Mutating a nanobody against a PIN domain-containing protein

The starting design was a 115-residue nanobody directed at a PIN domain-containing protein from Pseudomonadota. All structures and outcomes described here were predicted by computation, and none was measured in an experiment.

Target sequence: MRIVLDTNAVLDLLHWHNAELDPVARALAGGRARLLCDAACLRELRTVLRYPKFGLDETAGAALYAAYLALIEELPLPEQPDPTLPRCRDREDQKFFDLAVRGHADLLVSRDRAVLRLGRHRLCPPTLKVVAPPALPALLD

Starting nanobody: QLQLVESGGGLVQAGGSMRLSCAASRNIETLIVGWHRQAPGKQRELVAKILLRYPDYADSVKGRFTISRDNTKNTVYLQMNSLKVEDTAVYYCAAESLRNGETYWGQGTQVTVSS

A model of the two together, with the target as the first chain:
Amino acid sequence: MRIVLDTNAVLDLLHWHNAELDPVARALAGGRARLLCDAACLRELRTVLRYPKFGLDETAGAALYAAYLALIEELPLPEQPDPTLPRCRDREDQKFFDLAVRGHADLLVSRDRAVLRLGRHRLCPPTLKVVAPPALPALLD
Amino acid sequence: QLQLVESGGGLVQAGGSMRLSCAASRNIETLIVGWHRQAPGKQRELVAKILLRYPDYADSVKGRFTISRDNTKNTVYLQMNSLKVEDTAVYYCAAESLRNGETYWGQGTQVTVSS
């Protein structure tokens, strides 16, 4: 199973240790899943890790970033965005959906209503489910 | 290149306990690390593994075995309690990289459970 996590889901997994992301970690350990990412999504993570609310000094932020790099399969960025894809009302989150489509993801994990709405769009691939973390046990366990 | 060295095996009576250790030559924090075992005449099977703080166990050992690790020592442990004769096997430490799919194996340590 090919999975894209939005930035908040990455932090739930690696920083907050939110138990709702445990199905992802179990699936990774069991060889049943892969995490996908690209340079644009990684850049957002690097930026967000510097926000004061996480209380991470530079060393701890770099360690978390390195830990995520070791968990992912990195896909190349396309030369240009795909203009045919549905538009996310939150423009900063468009990159997660575009990555999920380009990477042939089975799951895009987000709590963001604008991102979740894309999963119901008529142009969303029928093989891609856009879900919030509480749905993960039924899909991964 | 990663080297894994198991220790702690030996002879134990049924109902007893034993702790295995696996020392790694470098940092293993982001690897899937764990233990497999092979009994005589049987195929190697997964016993336990851990990624980050999330352990996973074979059904046959749940509640009896505990995997843990100490990242400051690059070491993984398998605490084995309530041992059964059926647990007799060579136990192998393994580490798998999600990034490139490579798996590294230790040489194995014998565990023998006598009745």

Residues are numbered sequentially along each chain, not by an antibody scheme. The nanobody made most of its contacts through CDR2. There, K49 hydrogen-bonded to the backbone of target A29, L51 and L52 met target leucines, R53 reached target H17, and Y54 lay against target D22 and A25. In CDR1, T30 rested on target A67 and A70, and I32 on target A29. CDR3 contributed R99, beside target L69.

Trial 1 was R99→E, a charge reversal at the arginine that hydrogen-bonded to the backbone of target L69. The mutation was predicted to impair binding, so the starting design remained the template, the best design so far. The variant could not be placed reliably. One possible reason is that a glutamate side chain cannot donate a hydrogen bond to a backbone carbonyl.

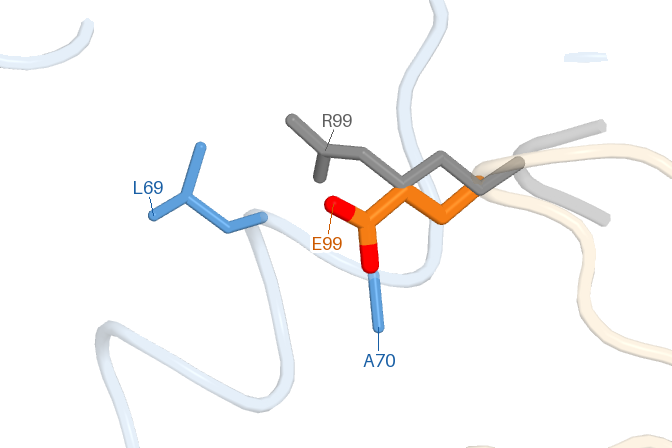
R99→E near target L69 and A70, with the old side chain gray, the new one orange and target residues blue. The close-ups each come from a single predicted structure, whose polar contacts are dashed; only those that persist from model to model count as bonds in the text.

Trial 2, T30→K, replaced the threonine resting on target A67 and A70. Once lysine was in place, the nanobody was predicted to bind more loosely, and the mutation was dropped. No dependable pose emerged, though a long, charged side chain plausibly suits these two helical alanines poorly.

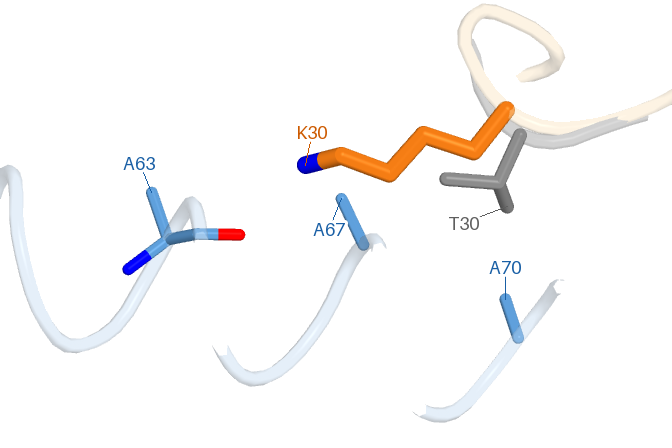
T30→K laid onto the template's pose, near target A63, A67 and A70.

Trial 3, T30→M, offered the same two alanines an uncharged side chain. With methionine engineered in, the target was expected to find the nanobody a looser partner, and T30 stayed. The pose was again uncertain. Taken with the lysine result, this suggested that size or shape mattered here beyond charge.

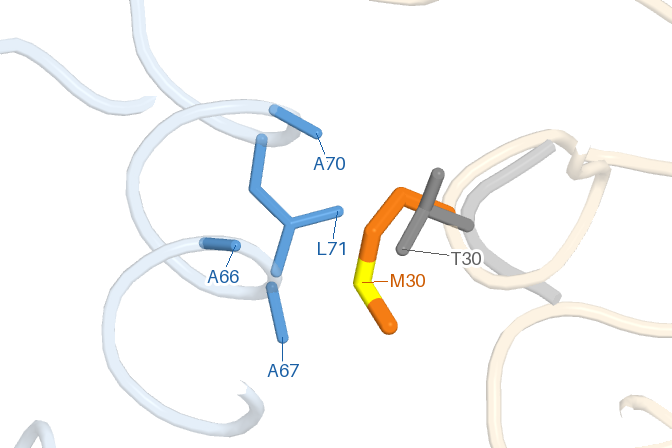
T30→M with target A66, A67, A70 and L71.

Trial 4 combined Y54→R and R99→W. The tyrosine had hydrogen-bonded to target D22 and lain against D22 and A25, while the arginine had bonded to the backbone of target L69. The pair impaired predicted binding and was discarded. Without a trustworthy pose, or either mutation tried alone, the loss could not be assigned to one of them.

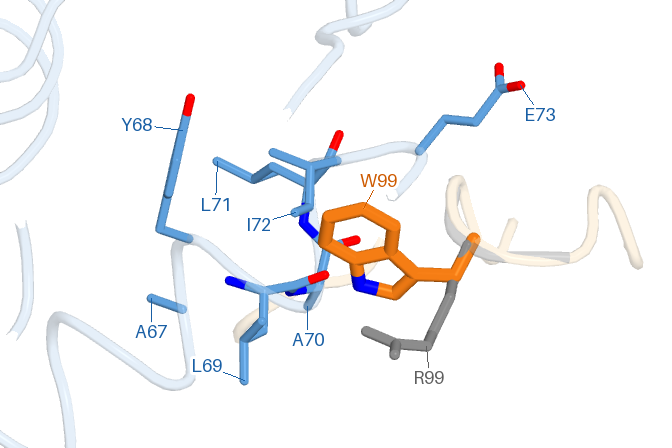
R99→W laid onto the template's pose, beside target A67 through E73.

Trial 5 paired L52→Q with R99→M, changing the residues that touched target L14 and L69, respectively. With both in place, the modelled nanobody bound more loosely, and neither was kept. Its placement was unresolved. Putting a polar amide beside a leucine or removing arginine's hydrogen-bond donors could each have been costly.

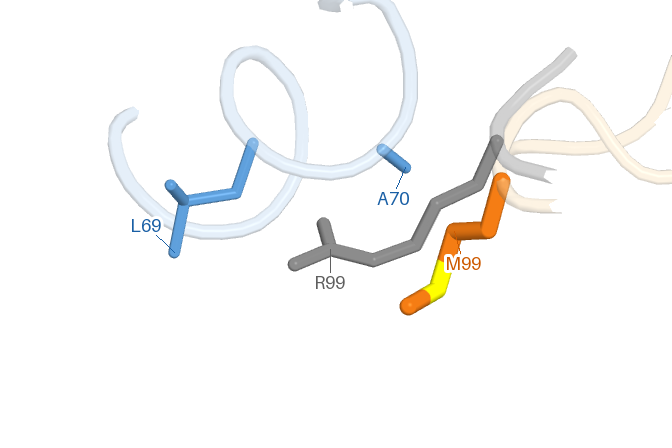
R99→M laid onto the template's pose, near target L69 and A70.

Trial 6 was I32→R, at the CDR1 residue that leaned on target A29. The target was predicted to find this variant a tighter partner, and it became the template. Binder R32 kept the A29 contact and added a hydrogen bond to the backbone of target L28, while binder R53 lost its bond to the backbone of target H17. Carbonyls at the end of a helix often lack partners, so a long, positively charged donor may have suited this spot.

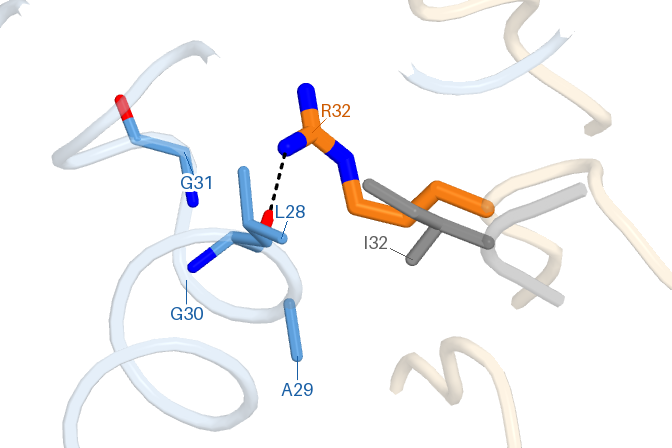
I32→R with target L28, A29, G30 and G31.

Trial 7, L52→K, changed a leucine that only grazed target L14 and L71 in the new template. The mutation was predicted to impair binding severely and was set aside. No reliable pose was found. Light as the leucine's contacts were, its surroundings were nonpolar, and burying a charge there was probably expensive.

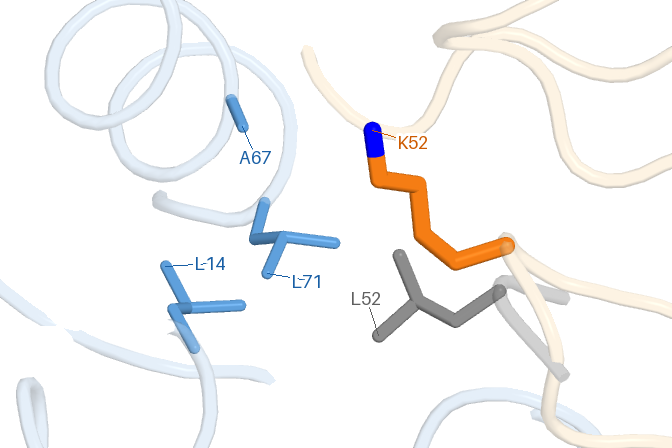
L52→K with target L14, A67 and L71.

Trial 8 combined R32→S and R99→M. Binder R32 had engaged target L28 and A29, and R99 now rested against target L69. Once both arginines were replaced, predicted binding was far looser, and the template stood. The variant had no well-defined placement. Serine was probably too short to reach the target backbone, but the mutation at 99 may have shared the blame.

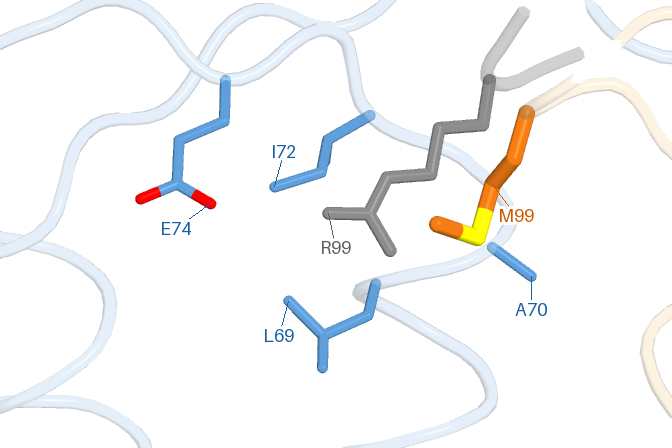
R99→M with target L69, A70, I72 and E74.

Trial 9, R53→Y, replaced an arginine that lay against target H17, hydrogen-bonded to it and formed a salt bridge with target D22. The target was expected to find this nanobody a looser partner, so R53 was retained. Tyrosine still touched H17 but made neither polar interaction, which suggested that contact with the histidine alone was not enough.

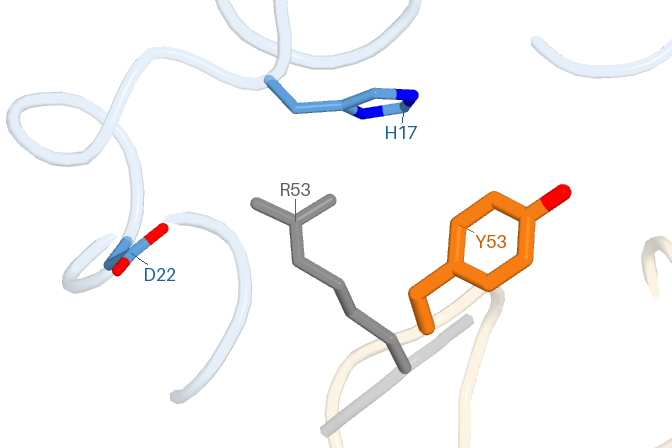
R53→Y with target H17 and D22.

Trial 10 was R32→Y, at the binder arginine that bonded to the backbone of target L28 and touched A29. It weakened computed binding and was not carried forward. Yet tyrosine hydrogen-bonded to the backbones of both residues, binder L52 gained contact with target A25, and binder R99 gained a backbone-to-backbone hydrogen bond with target A70. These contacts did not explain the loss. Arginine's charge may have mattered at the partially negative end of the helix.

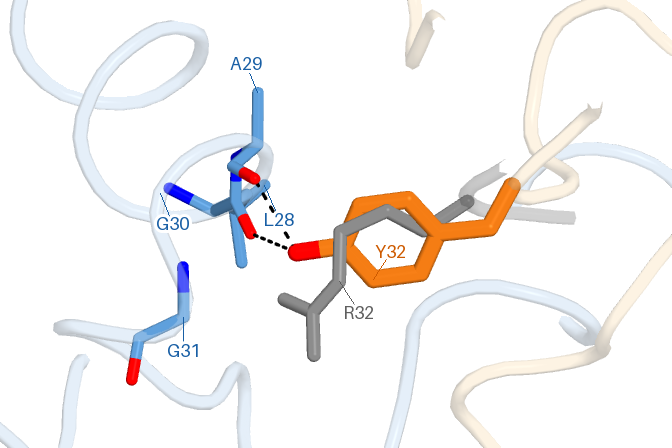
Binder R32→Y with target L28, A29, G30 and G31.

Trial 11, Y54→F, removed the hydroxyl from a tyrosine that hydrogen-bonded to target D22 and lay against D22 and A25. With phenylalanine in place, the nanobody was predicted to bind more tightly, and F54 joined R32 in the template. The ring lost the hydrogen bond but now touched target R26 as well as D22 and A25. Nonpolar contact along this helix was apparently worth more than a bond that water could also supply.

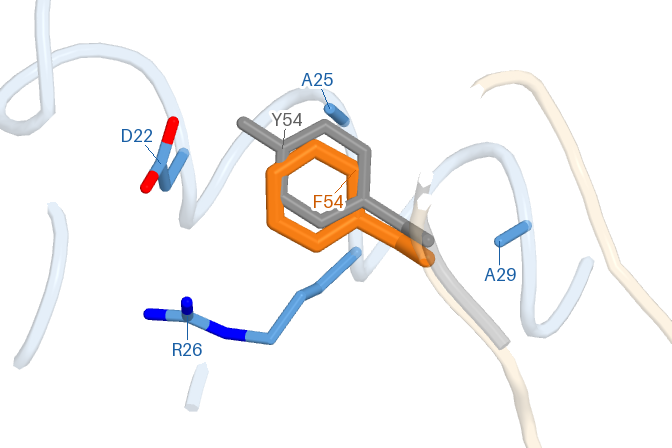
Y54→F with target D22, A25, R26 and A29.

Trial 12, T30→S, took a methyl group from the residue sitting on target A67 and A70. The change made the nanobody a looser predicted partner, and T30 stayed. Serine hydrogen-bonded to the backbone of A67 but no longer touched A70. Since lysine and methionine had also fared worse, threonine seemed about the size needed to span the two alanines.

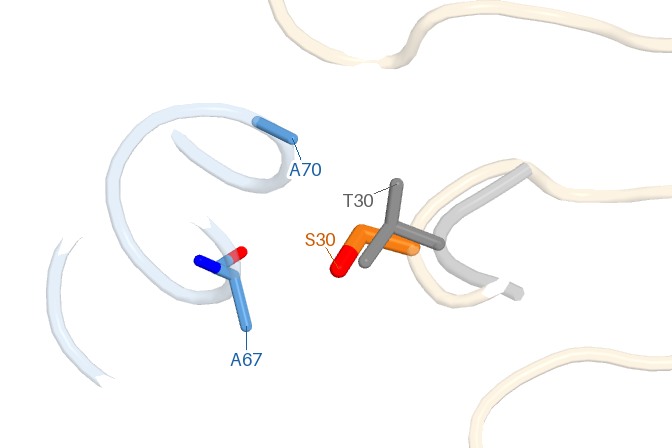
T30→S with target A67 and A70.

Trial 13 combined R32→S and L51→M. Both binder residues had contacted target L28 and A29, and L51 also reached target L71. The pair was predicted to impair binding and was dropped. Serine made no lasting contact, and methionine lost L71. Binder T30 traded target A70 for L71 and a bond to the A67 backbone, binder L52 gained target A25, and binder K49 and D56 left target G30. Either mutation could have unsettled the interface.

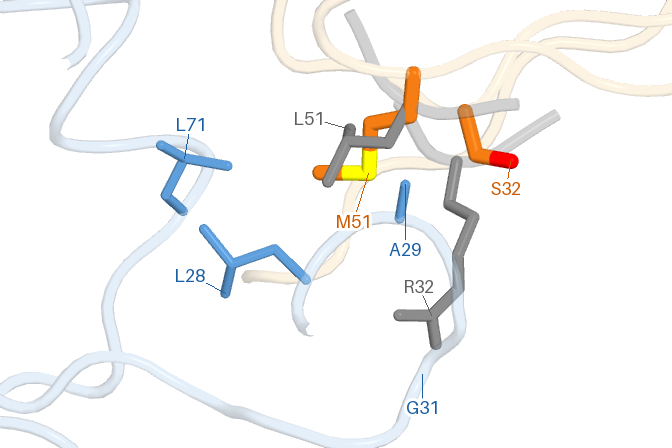
L51→M and R32→S with target L28, A29, G31 and L71.

Trial 14 brought together T30→S and R32→Y, changing the CDR1 residues that met target A67 and A70 on one side and L28 and A29 on the other. Once both were introduced, modelled binding was far looser, and the template was unchanged. S30 bonded to the backbone of target A67 and touched L71 in place of A70, while Y32 bonded to the backbone of target L28. Binder L52 gained target A25, and binder D56 lost target G30. Each mutation had been unfavorable alone, and their costs probably accumulated.

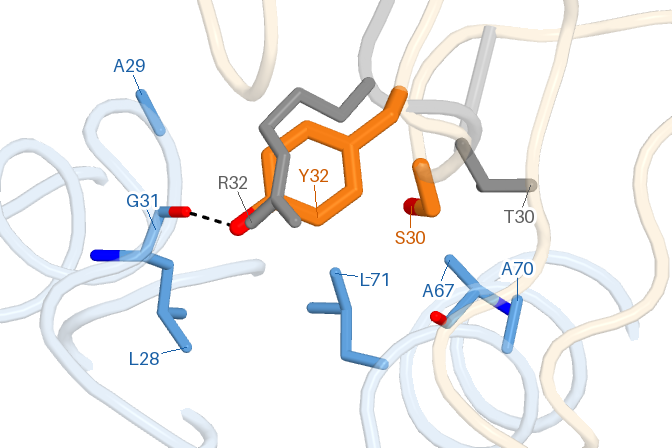
R32→Y and T30→S with target L28, A29, A67, A70 and L71.

Trial 15 paired L51→K with F54→N. The leucine had nestled among target L28, A29 and L71, and the phenylalanine had covered target D22, A25 and R26. The target was predicted to find this a much looser partner, and both mutations were discarded. No credible pose emerged. Making two nonpolar contact residues polar was the likely cause, though their shares could not be separated.

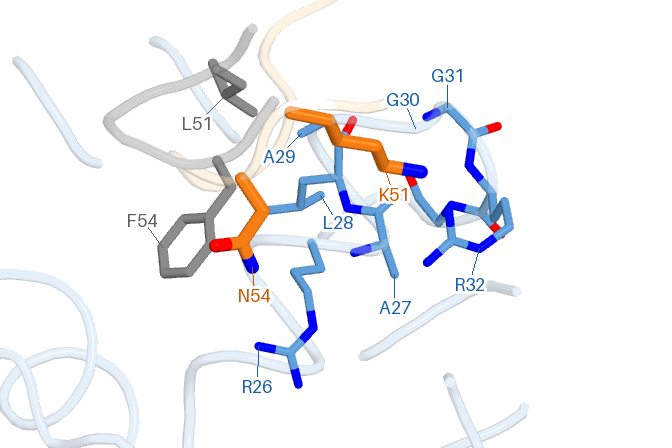
F54→N and L51→K laid onto the template's pose, beside target R26 through A33.

Trial 16, R53→L, replaced an arginine whose contact in this template was a salt bridge with target D22. It sharply impaired predicted binding, and R53 stayed. Leucine found no stable contact with the target. As with tyrosine, the result suggested that this position needed arginine's reach and polar tip.

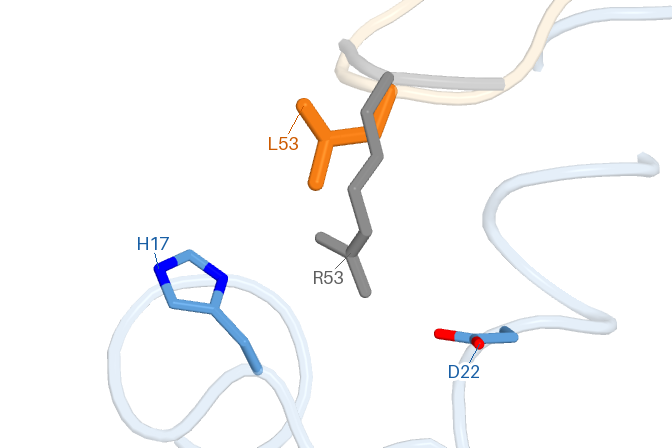
R53→L with target H17 and D22.

Trial 17 combined K49→M and F54→I. The lysine had touched target G30 and hydrogen-bonded to its backbone, and the phenylalanine had lain along target D22, A25 and R26. With both mutations in place, the nanobody was predicted to bind more tightly, and it became the template. I54 kept the ring's partners, while M49 only brushed target A29. Binder R32 moved its hydrogen bond from the backbone of target L28 to that of A29, binder L52 settled against target L13 and L14, and binder R99 left target L69. A small reseating of the loops may explain the gain, but neither mutation could be credited alone.

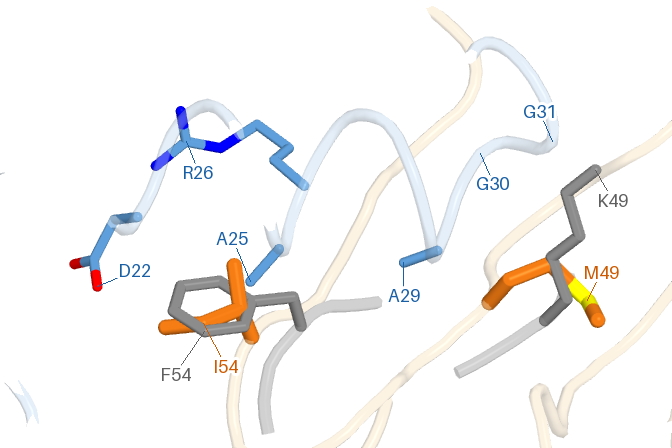
F54→I and K49→M with target D22, A25, R26, A29 and G30.

The design from trial 17 was the best overall, differing from the start by I32→R, K49→M and Y54→I. Its predicted binding was far better than the starting design's, and its interface was modelled with confidence.

Final nanobody: QLQLVESGGGLVQAGGSMRLSCAASRNIETLRVGWHRQAPGKQRELVAMILLRIPDYADSVKGRFTISRDNTKNTVYLQMNSLKVEDTAVYYCAAESLRNGETYWGQGTQVTVSS

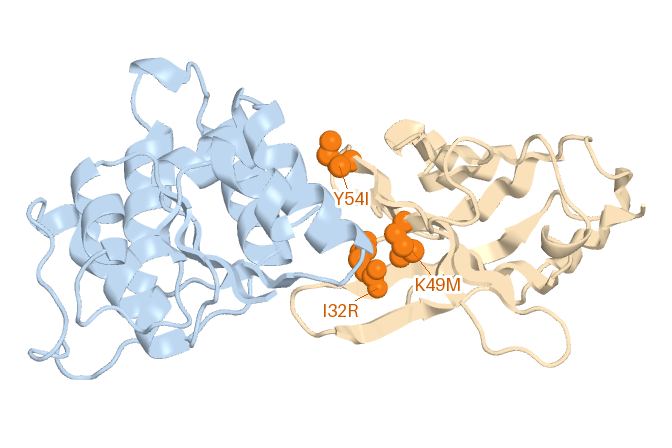
The whole final complex, with the target pale blue, the nanobody pale orange and side chains that differ from the start as orange spheres.

For this target, the predictions favored a nonpolar center flanked by arginines. Binder L51, L52 and L98 together covered target L13, L14, L28, A29 and L71. Position 54 did best with a hydrophobic side chain along target D22, A25 and R26, either phenylalanine or, together with M49, isoleucine. Position 30 favored compact threonine against target A67 and A70. Arginine was preferred at binder position 32, for the backbone of target L28 or A29, and at 53, beside target H17 and D22. The final interface also included a salt bridge from binder D56 to the target's own R32 and a backbone hydrogen bond from binder R99 to target A70, although D56, like L98, was never varied.

The predictions argued against lysine at 52, longer or smaller side chains at 30, and polar residues at 51 and 54 together. Every variant that gave up binder R32, R53 or R99 fared worse, though at 99 only glutamate was tried alone. Extra hydrogen bonds did not by themselves improve predicted binding when they came at the cost of close nonpolar contact or a well-placed charge.